# Side-chain edits in a minibinder against a Microcoleus cupin

The target is a cupin domain-containing protein from an unclassified Microcoleus.

Target sequence: MTIVRGNNADKFEVPGVIVTKIAAPSTGASEVLMFHAELEPGALNPTHVHDHEEIVYCMAGTMKGTIGDREVELQAGDTMIVPPHVYHNLVNHGEEQLEVICAMPAGTQNWDDQNQRMSPPPWTL

Starting minibinder: PPRWEAEAVRRFRDGDAEVVVVRLTAPRTGKSWLIWSITRDGRERLALSASSDPDDRDAPLYQFSAPREALAAVNAELARVLGR

Backbone model:
Amino acid sequence: MTIVRGNNADKFEVPGVIVTKIAAPSTGASEVLMFHAELEPGALNPTHVHDHEEIVYCMAGTMKGTIGDREVELQAGDTMIVPPHVYHNLVNHGEEQLEVICAMPAGTQNWDDQNQRMSPPPWTL
Amino acid sequence: PPRWEAEAVRRFRDGDAEVVVVRLTAPRTGKSWLIWSITRDGRERLALSASSDPDDRDAPLYQFSAPREALAAVNAELARVLGR
Repeated sequence: MTIVRGNNADKFEVPGVIVTKIAAPSTGASEVLMFHAELEPGALNPTHVHDHEEIVYCMAGTMKGTIGDREVELQAGDTMIVPPHVYHNLVNHGEEQLEVICAMPAGTQNWDDQNQRMSPPPWTL
Repeated sequence: PPRWEAEAVRRFRDGDAEVVVVRLTAPRTGKSWLIWSITRDGRERLALSASSDPDDRDAPLYQFSAPREALAAVNAELARVLGR
């Protein structure tokens, strides 16, 4: 049994995005990982794919994206469920900060839109 | 007005790939990241390096999110360096 205190959670900054590790293997979660991301207006998560399901919960703000060939738009309270092996993307198309919580199996791998395997980001390890 | 800035800092070949490493700098904060442009068979992909050292060729490369203006700055610098 492990408690991760929010005031001590690891944070990572990439261009226009702050990611907080909520739970991951490094924090004692063996099967499910979870992170929070704050995306500034215009931030784009380009098309990519995972080998496992991803849940994206919109906490605040709005987003647009594509799941497979389906266009979607989410507002606060909405959830996007991305099946394994389905290409997807998202963008903060609004003028406010977008906040999402994402969950997926620990050990999920990812590939870009040219099917090149990418390193798992540090907030998932 | 402060803007995202991009500067190519390294250019090399890795096998059959052409690599350009671009330092991307945020407006206001001045924080920077290294973005790799990797071109193989005429196809370009961008990746974020885990390292801040432009000479660290073994650092992990991540898929990453970025604002459209940041990507535009990276692409403009790549166009300048590659003669596009």

All structures and outcomes here come from computation, and none has been measured.

1. On the matter of L24F, predicted binding suffers greatly. In the starting design, the first incumbent, L24 projects from the binder's second strand against target P15. With phenylalanine there, the binder cannot be placed reliably on the target. The likely inference is that the space beside P15 fits leucine but not a larger, rigid ring. The edit is dropped.

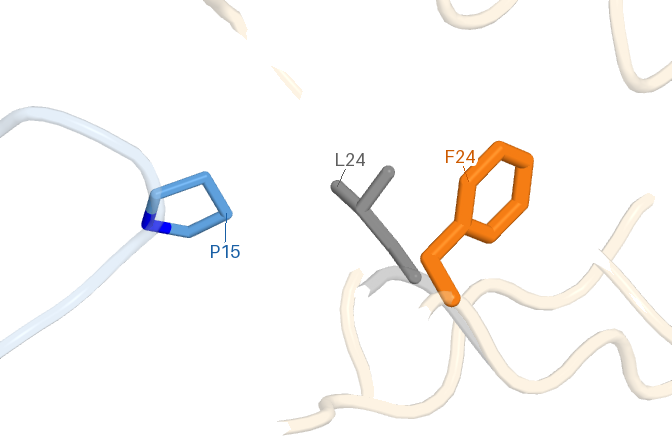
L24F beside target P15, overlaid on the earlier pose, with the old side chain gray, the new one orange and target residues blue. Here and below, any dashes link polar atoms that lie close in one sampled model; the text counts only contacts that most of the models share.

2. Carrying A66M+R68L+L71F, the binder is predicted to bind better than the incumbent. Binder loop residue 66 keeps its backbone hydrogen bond with target L44 and, as methionine, also reaches P15. In the adjoining helix, residue 68 keeps its backbone bond with target G42 while its new leucine meets L44. F71 lies against target L44 and P46, where L71 only grazed L44. Added nonpolar burial plausibly explains the gain, though no single edit can be credited. This variant becomes the incumbent.

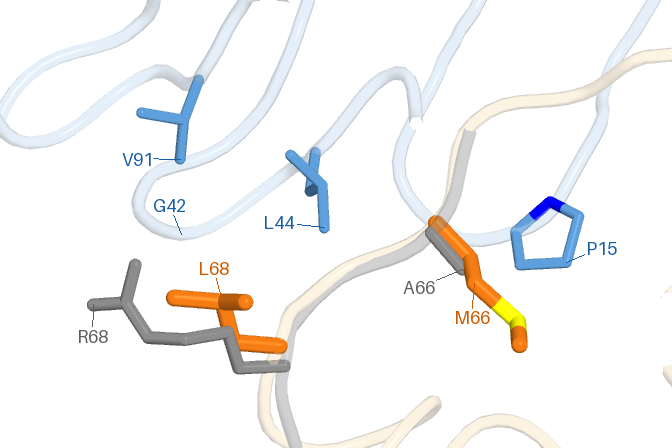
A66M and R68L with target P15, G42, L44 and V91.

3. Consider L24E+R45T+Q63V, which is predicted to hurt binding severely. No dependable pose emerges, so only the old contacts can be read. Binder L24 covers target P15, R45 forms a salt bridge with target D112, and Q63 hydrogen-bonds to target N45, H48 and the P46 backbone. The edits put a charge at a nonpolar contact, remove a charge partner and take away a hydrogen-bonding amide. Any of these could be costly, and all are discarded.

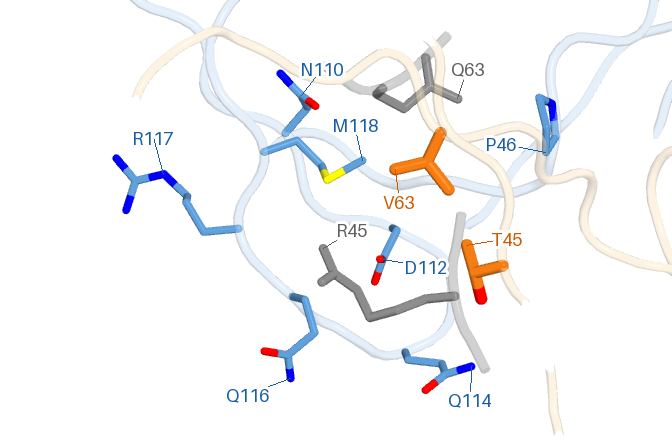
Q63V and R45T overlaid on the earlier pose, near target P46, D112, Q116 and M118.

4. With P27L+S65I installed, the design is expected to be a superior binder. Binder loop position 27 has no persistent target contact with either residue. At 65, serine's hydrogen bond to target N45 gives way to isoleucine resting against N45 and V14. Binder Q63 and F64 now meet target P46, while F71 loses touch with L44 and P46. The loop seems to settle differently, which points toward S65I without isolating it. Both edits enter the incumbent.

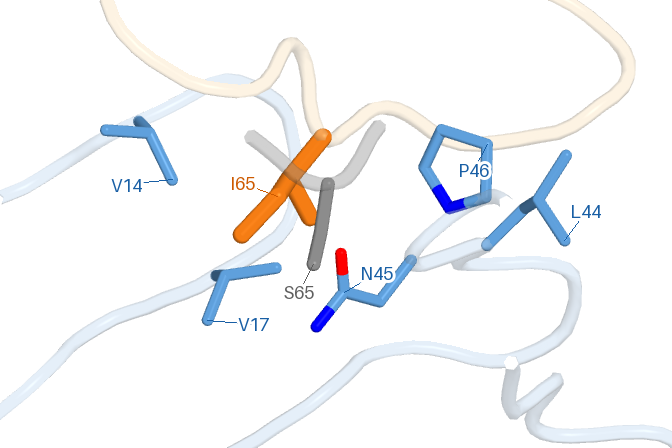
S65I with target V14, V17, L44, N45 and P46.

5. Modelling L61W+L68Q suggests poorer binding. Binder residue 61 holds target S119 through the backbone, and tryptophan adds no contact for its bulk. Q68 preserves the backbone bond with target G42 but gives up leucine's contact with L44. A polar amide is probably a poorer cover for that aliphatic side chain, although the tryptophan may share the blame. The incumbent stands.

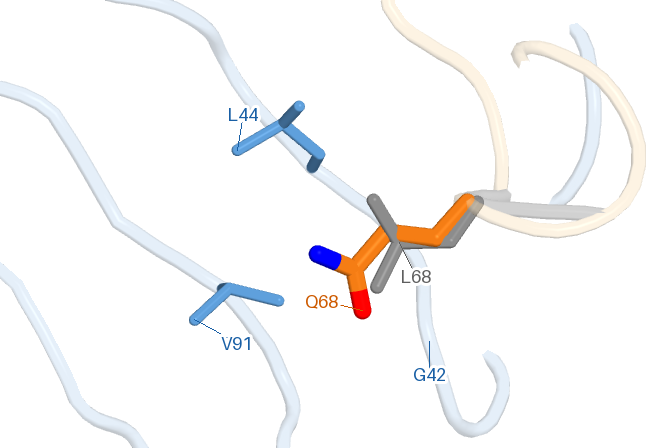
L68Q with target G42, L44 and V91.

6. For W4R, the predicted verdict is much worse. W4, on the binder's first strand, lies against target P15, whereas arginine finds no lasting partner. The pose shifts and the damage spreads: binder Q63 loses its hydrogen bond to target N45 and its packing with P46, and M66 leaves P15. Aromatic faces pair well with proline rings, and this pairing appears to help position the whole binder. W4 stays.

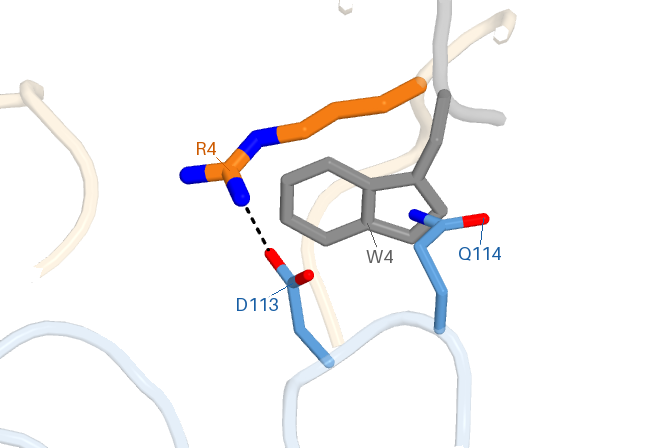
W4R near target D113 and Q114, with the old binder overlaid on the new pose.

7. As for P60D, predicted binding is essentially unaffected. P60 in the binder's loop only brushes target S119. Aspartate sits more fully against it but forms no hydrogen bond or salt bridge. The position seems peripheral enough to tolerate a charge without profiting from it, and the edit is not kept.

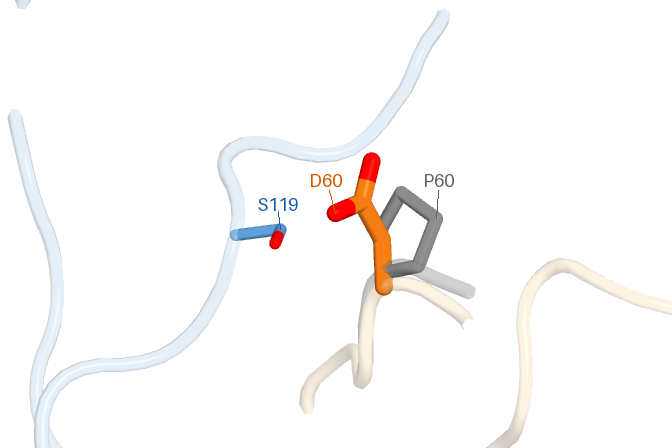
P60D beside target S119.

8. Carrying F64P, the binder improves on the incumbent in predicted binding. Both residues contact target P46, so the large ring is unnecessary there. The visible change is next door, where binder I65 extends its contacts to target V17 and W123. Proline restricts backbone rotation and may hold the loop in a shape that fits the target more closely. Here the gain belongs to one edit, which joins the incumbent.

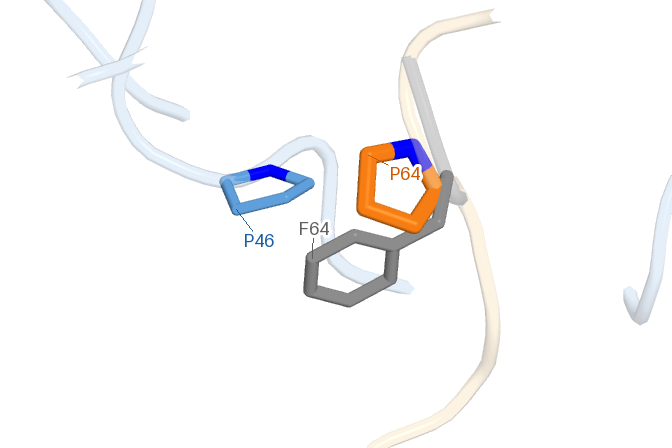
F64P beside target P46.

9. Take R43M+Y62F, which is predicted to leave binding about where it was. On the binder's fourth strand, methionine lies against target Q114 as arginine did, suggesting that this contact needs no charge. Binder Y62 runs along target S119 through P122. Phenylalanine, lacking the hydroxyl, keeps P121 and P122 but exchanges the others for V14 and W123. The trade appears even, and neither edit is adopted.

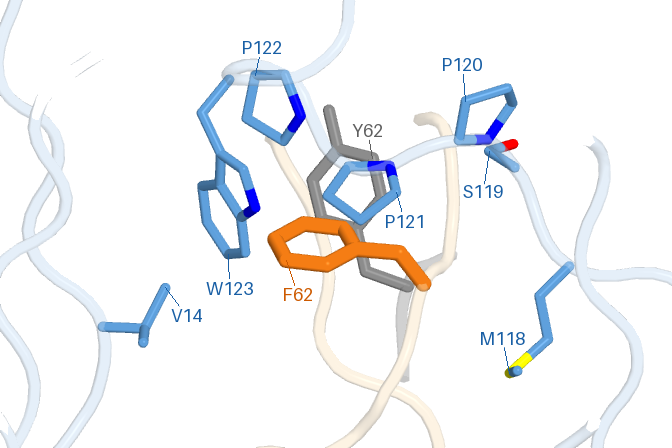
Y62F with target V14 and the stretch from M118 to W123.

10. With L61M installed, the design is expected to be an equivalent binder. The backbone pairing of binder residue 61 with target S119 persists, joined by a further hydrogen bond from the binder's backbone to that serine. These interactions do not use the side chain at 61, which may be why a similarly sized replacement matters little. L61 remains.

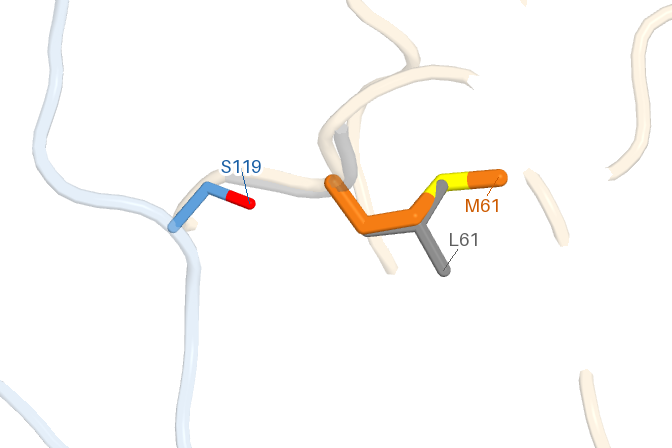
L61M beside target S119.

11. Modelling P60L+Y62M+M66K suggests far poorer binding. The variant has no trustworthy placement. In the incumbent, P60 is marginal, Y62 spreads its ring along the target's proline run, P120 to P122, and M66 contacts target P15. Losing the aromatic face and bringing a charge toward P15 are both credible causes, but the trial cannot separate them. Nothing is carried forward.

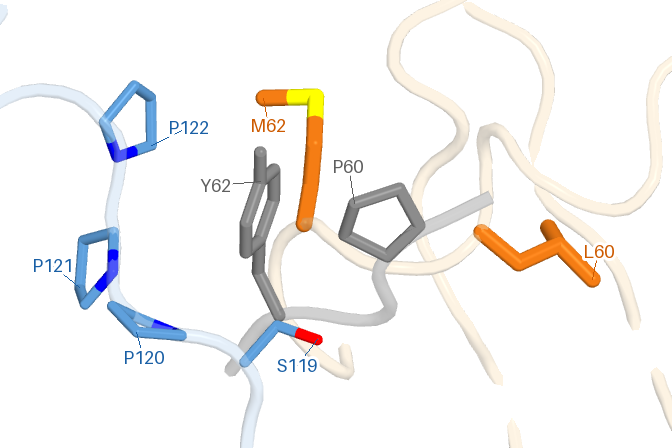
Y62M and P60L with target S119, P120, P121 and P122.

12. For R45H, the predicted verdict is no real difference. The salt bridge from the binder's fourth strand to target D112 becomes a hydrogen bond, and the contact with target Q116 survives. A polar partner for D112 thus seems sufficient, without a full positive charge. The incumbent keeps R45.

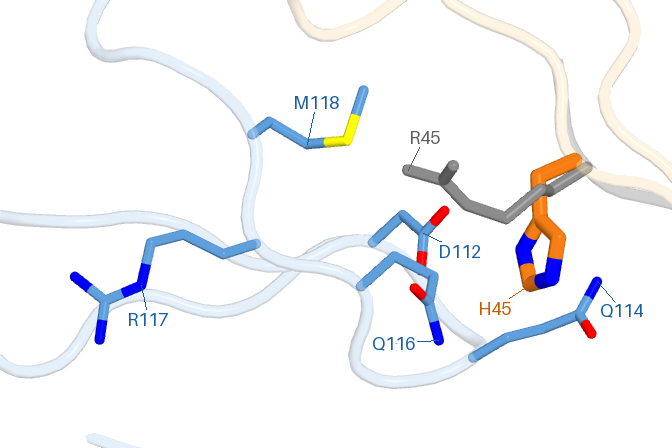
R45H with target D112, Q114, Q116, R117 and M118.

13. On the matter of E44R+I65V+M66I, predicted binding suffers. Binder residue 44 keeps its backbone bond to target Q114 despite the charge reversal, and I66 retains methionine's partners. The shorter V65 touches only target N45, losing V14, V17 and W123. Binder P64 also leaves target P46, while L68 gains contact with G42. Adjacent β-branched residues may reseat the loop unfavorably, but the cause is not isolated. The edits are set aside.

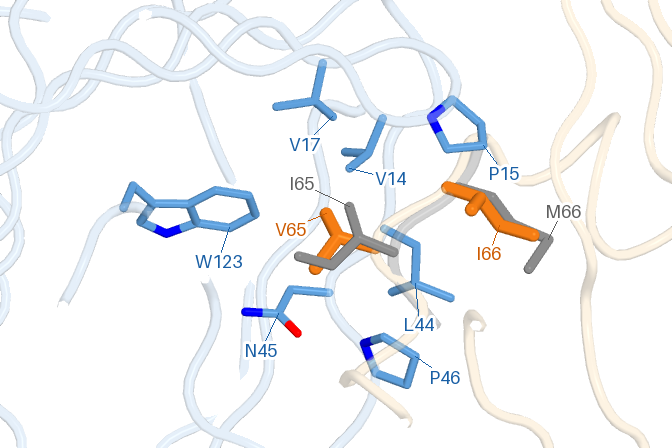
I65V and M66I with target V14, P15, V17, L44, N45, P46 and W123.

14. Carrying L48A, the binder is about level with the incumbent in predicted binding. L48, on the binder's fourth strand, touches target V14 and P15, and alanine makes no lasting contact with either. Binder W4, L24 and W33 may already cover this patch adequately. A contact seen in a structure need not contribute much. The edit is not retained.

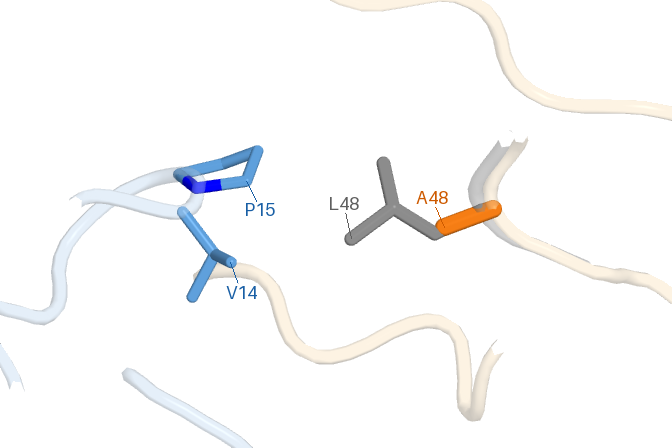
L48A with target V14 and P15.

15. Consider P60L+I65L+P67D, which is predicted to hurt binding. Binder L60 remains marginal, and L65 keeps isoleucine's partners. Binder P67 nestles against target P15, G16 and E40, whereas aspartate replaces this packing with a backbone bond to P15. Binder Y62 also slides from target S119 and P120 toward W123, and L68 meets G42. P67D is the natural suspect, since it frees the backbone and brings a carboxylate near E40, but it is not tested alone. The incumbent holds.

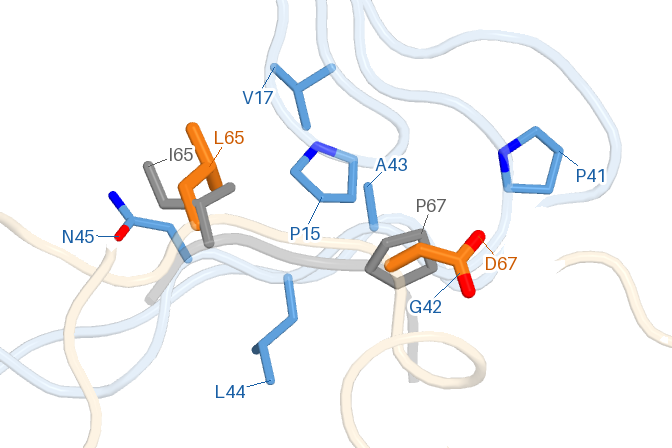
I65L and P67D with target P15, V17 and P41 through N45.

16. With R43E+I65Q installed, the design is expected to bind about as well as the incumbent. Binder E43 only skims target Q114. Q65 keeps target N45 but loses V14, V17 and W123, the same contacts that valine lost in trial 13. The contacts do not explain why this costs so little, and they caution against treating isoleucine's nonpolar reach as essential. Neither edit is taken up.

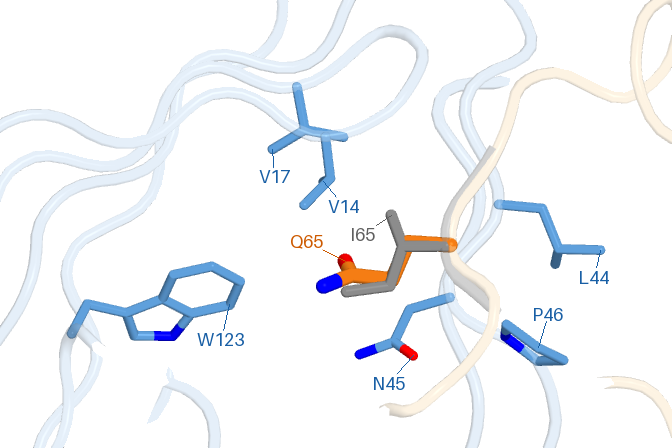
I65Q with target V14, V17, L44, N45, P46 and W123.

17. Modelling Q63P+I65F suggests poorer binding. Proline cannot reproduce binder Q63's hydrogen bonds to target N45, H48 and the P46 backbone, and it touches only M118. F65 keeps target V14, N45 and W123 but misses V17. Binder M66 also loses its backbone bond with target L44. The dismantled polar network is a likely cause, though the bulk at 65 may also displace the loop. Both edits are dropped.

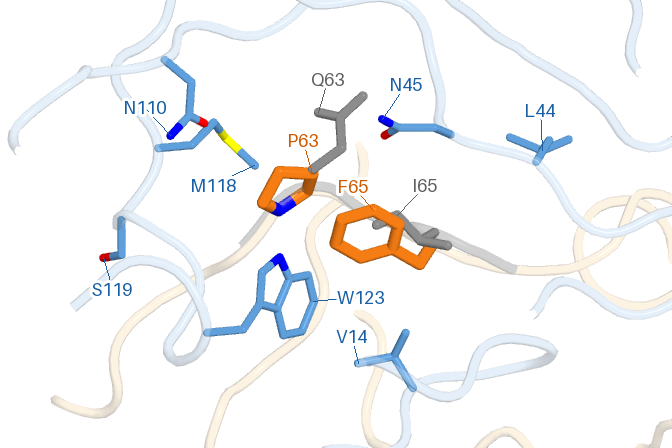
I65F and Q63P with target V14, L44, N45, M118, S119 and W123.

The best design is the incumbent from trial 8, carrying P27L+F64P+S65I+A66M+R68L+L71F. It is predicted to bind far better than the start, through a confidently modelled interface in which binder F71 again meets target L44 and P46.

Final sequence: PPRWEAEAVRRFRDGDAEVVVVRLTALRTGKSWLIWSITRDGRERLALSASSDPDDRDAPLYQPIMPLEAFAAVNAELARVLGR

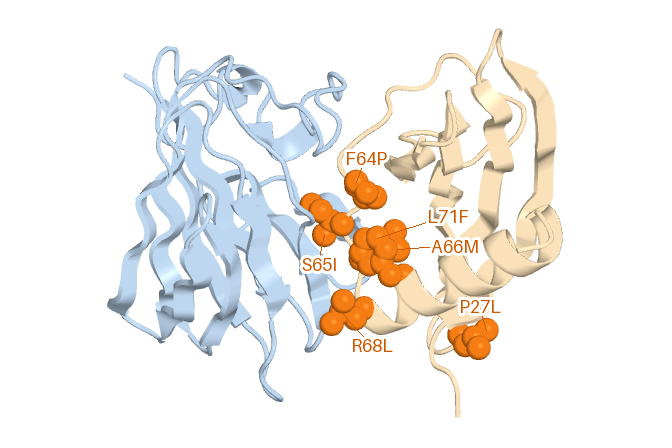
The final complex, with the target pale blue, the binder pale orange and side chains that differ from the start as orange spheres.

The predictions favor a well-fitted nonpolar cover for target P15, built from binder W4, L24, W33, M66 and P67. Arginine at 4 and phenylalanine at 24 are each strongly disfavored alone, and charges at 24, 66 or 67 appear only in weaker combinations. Nonpolar residues at binder 68 and 71 appear to suit target L44 and P46.

In the binder's loop, the predictions favor an aromatic ring at 62 for the target's proline run, glutamine at 63 for N45, P46 and H48, and proline at 64. Isoleucine serves well at 65, though glutamine is tolerated alongside R43E. The backbone bonds from binder 61, 66 and 68 to target S119, L44 and G42 are best preserved. Binder 45 can meet target D112 with arginine or histidine, and positions 43, 48 and 60 allow latitude. What the predictions most discourage is mismatched charge or bulk around target P15, along with edits that strip the loop of its hydrogen bonds.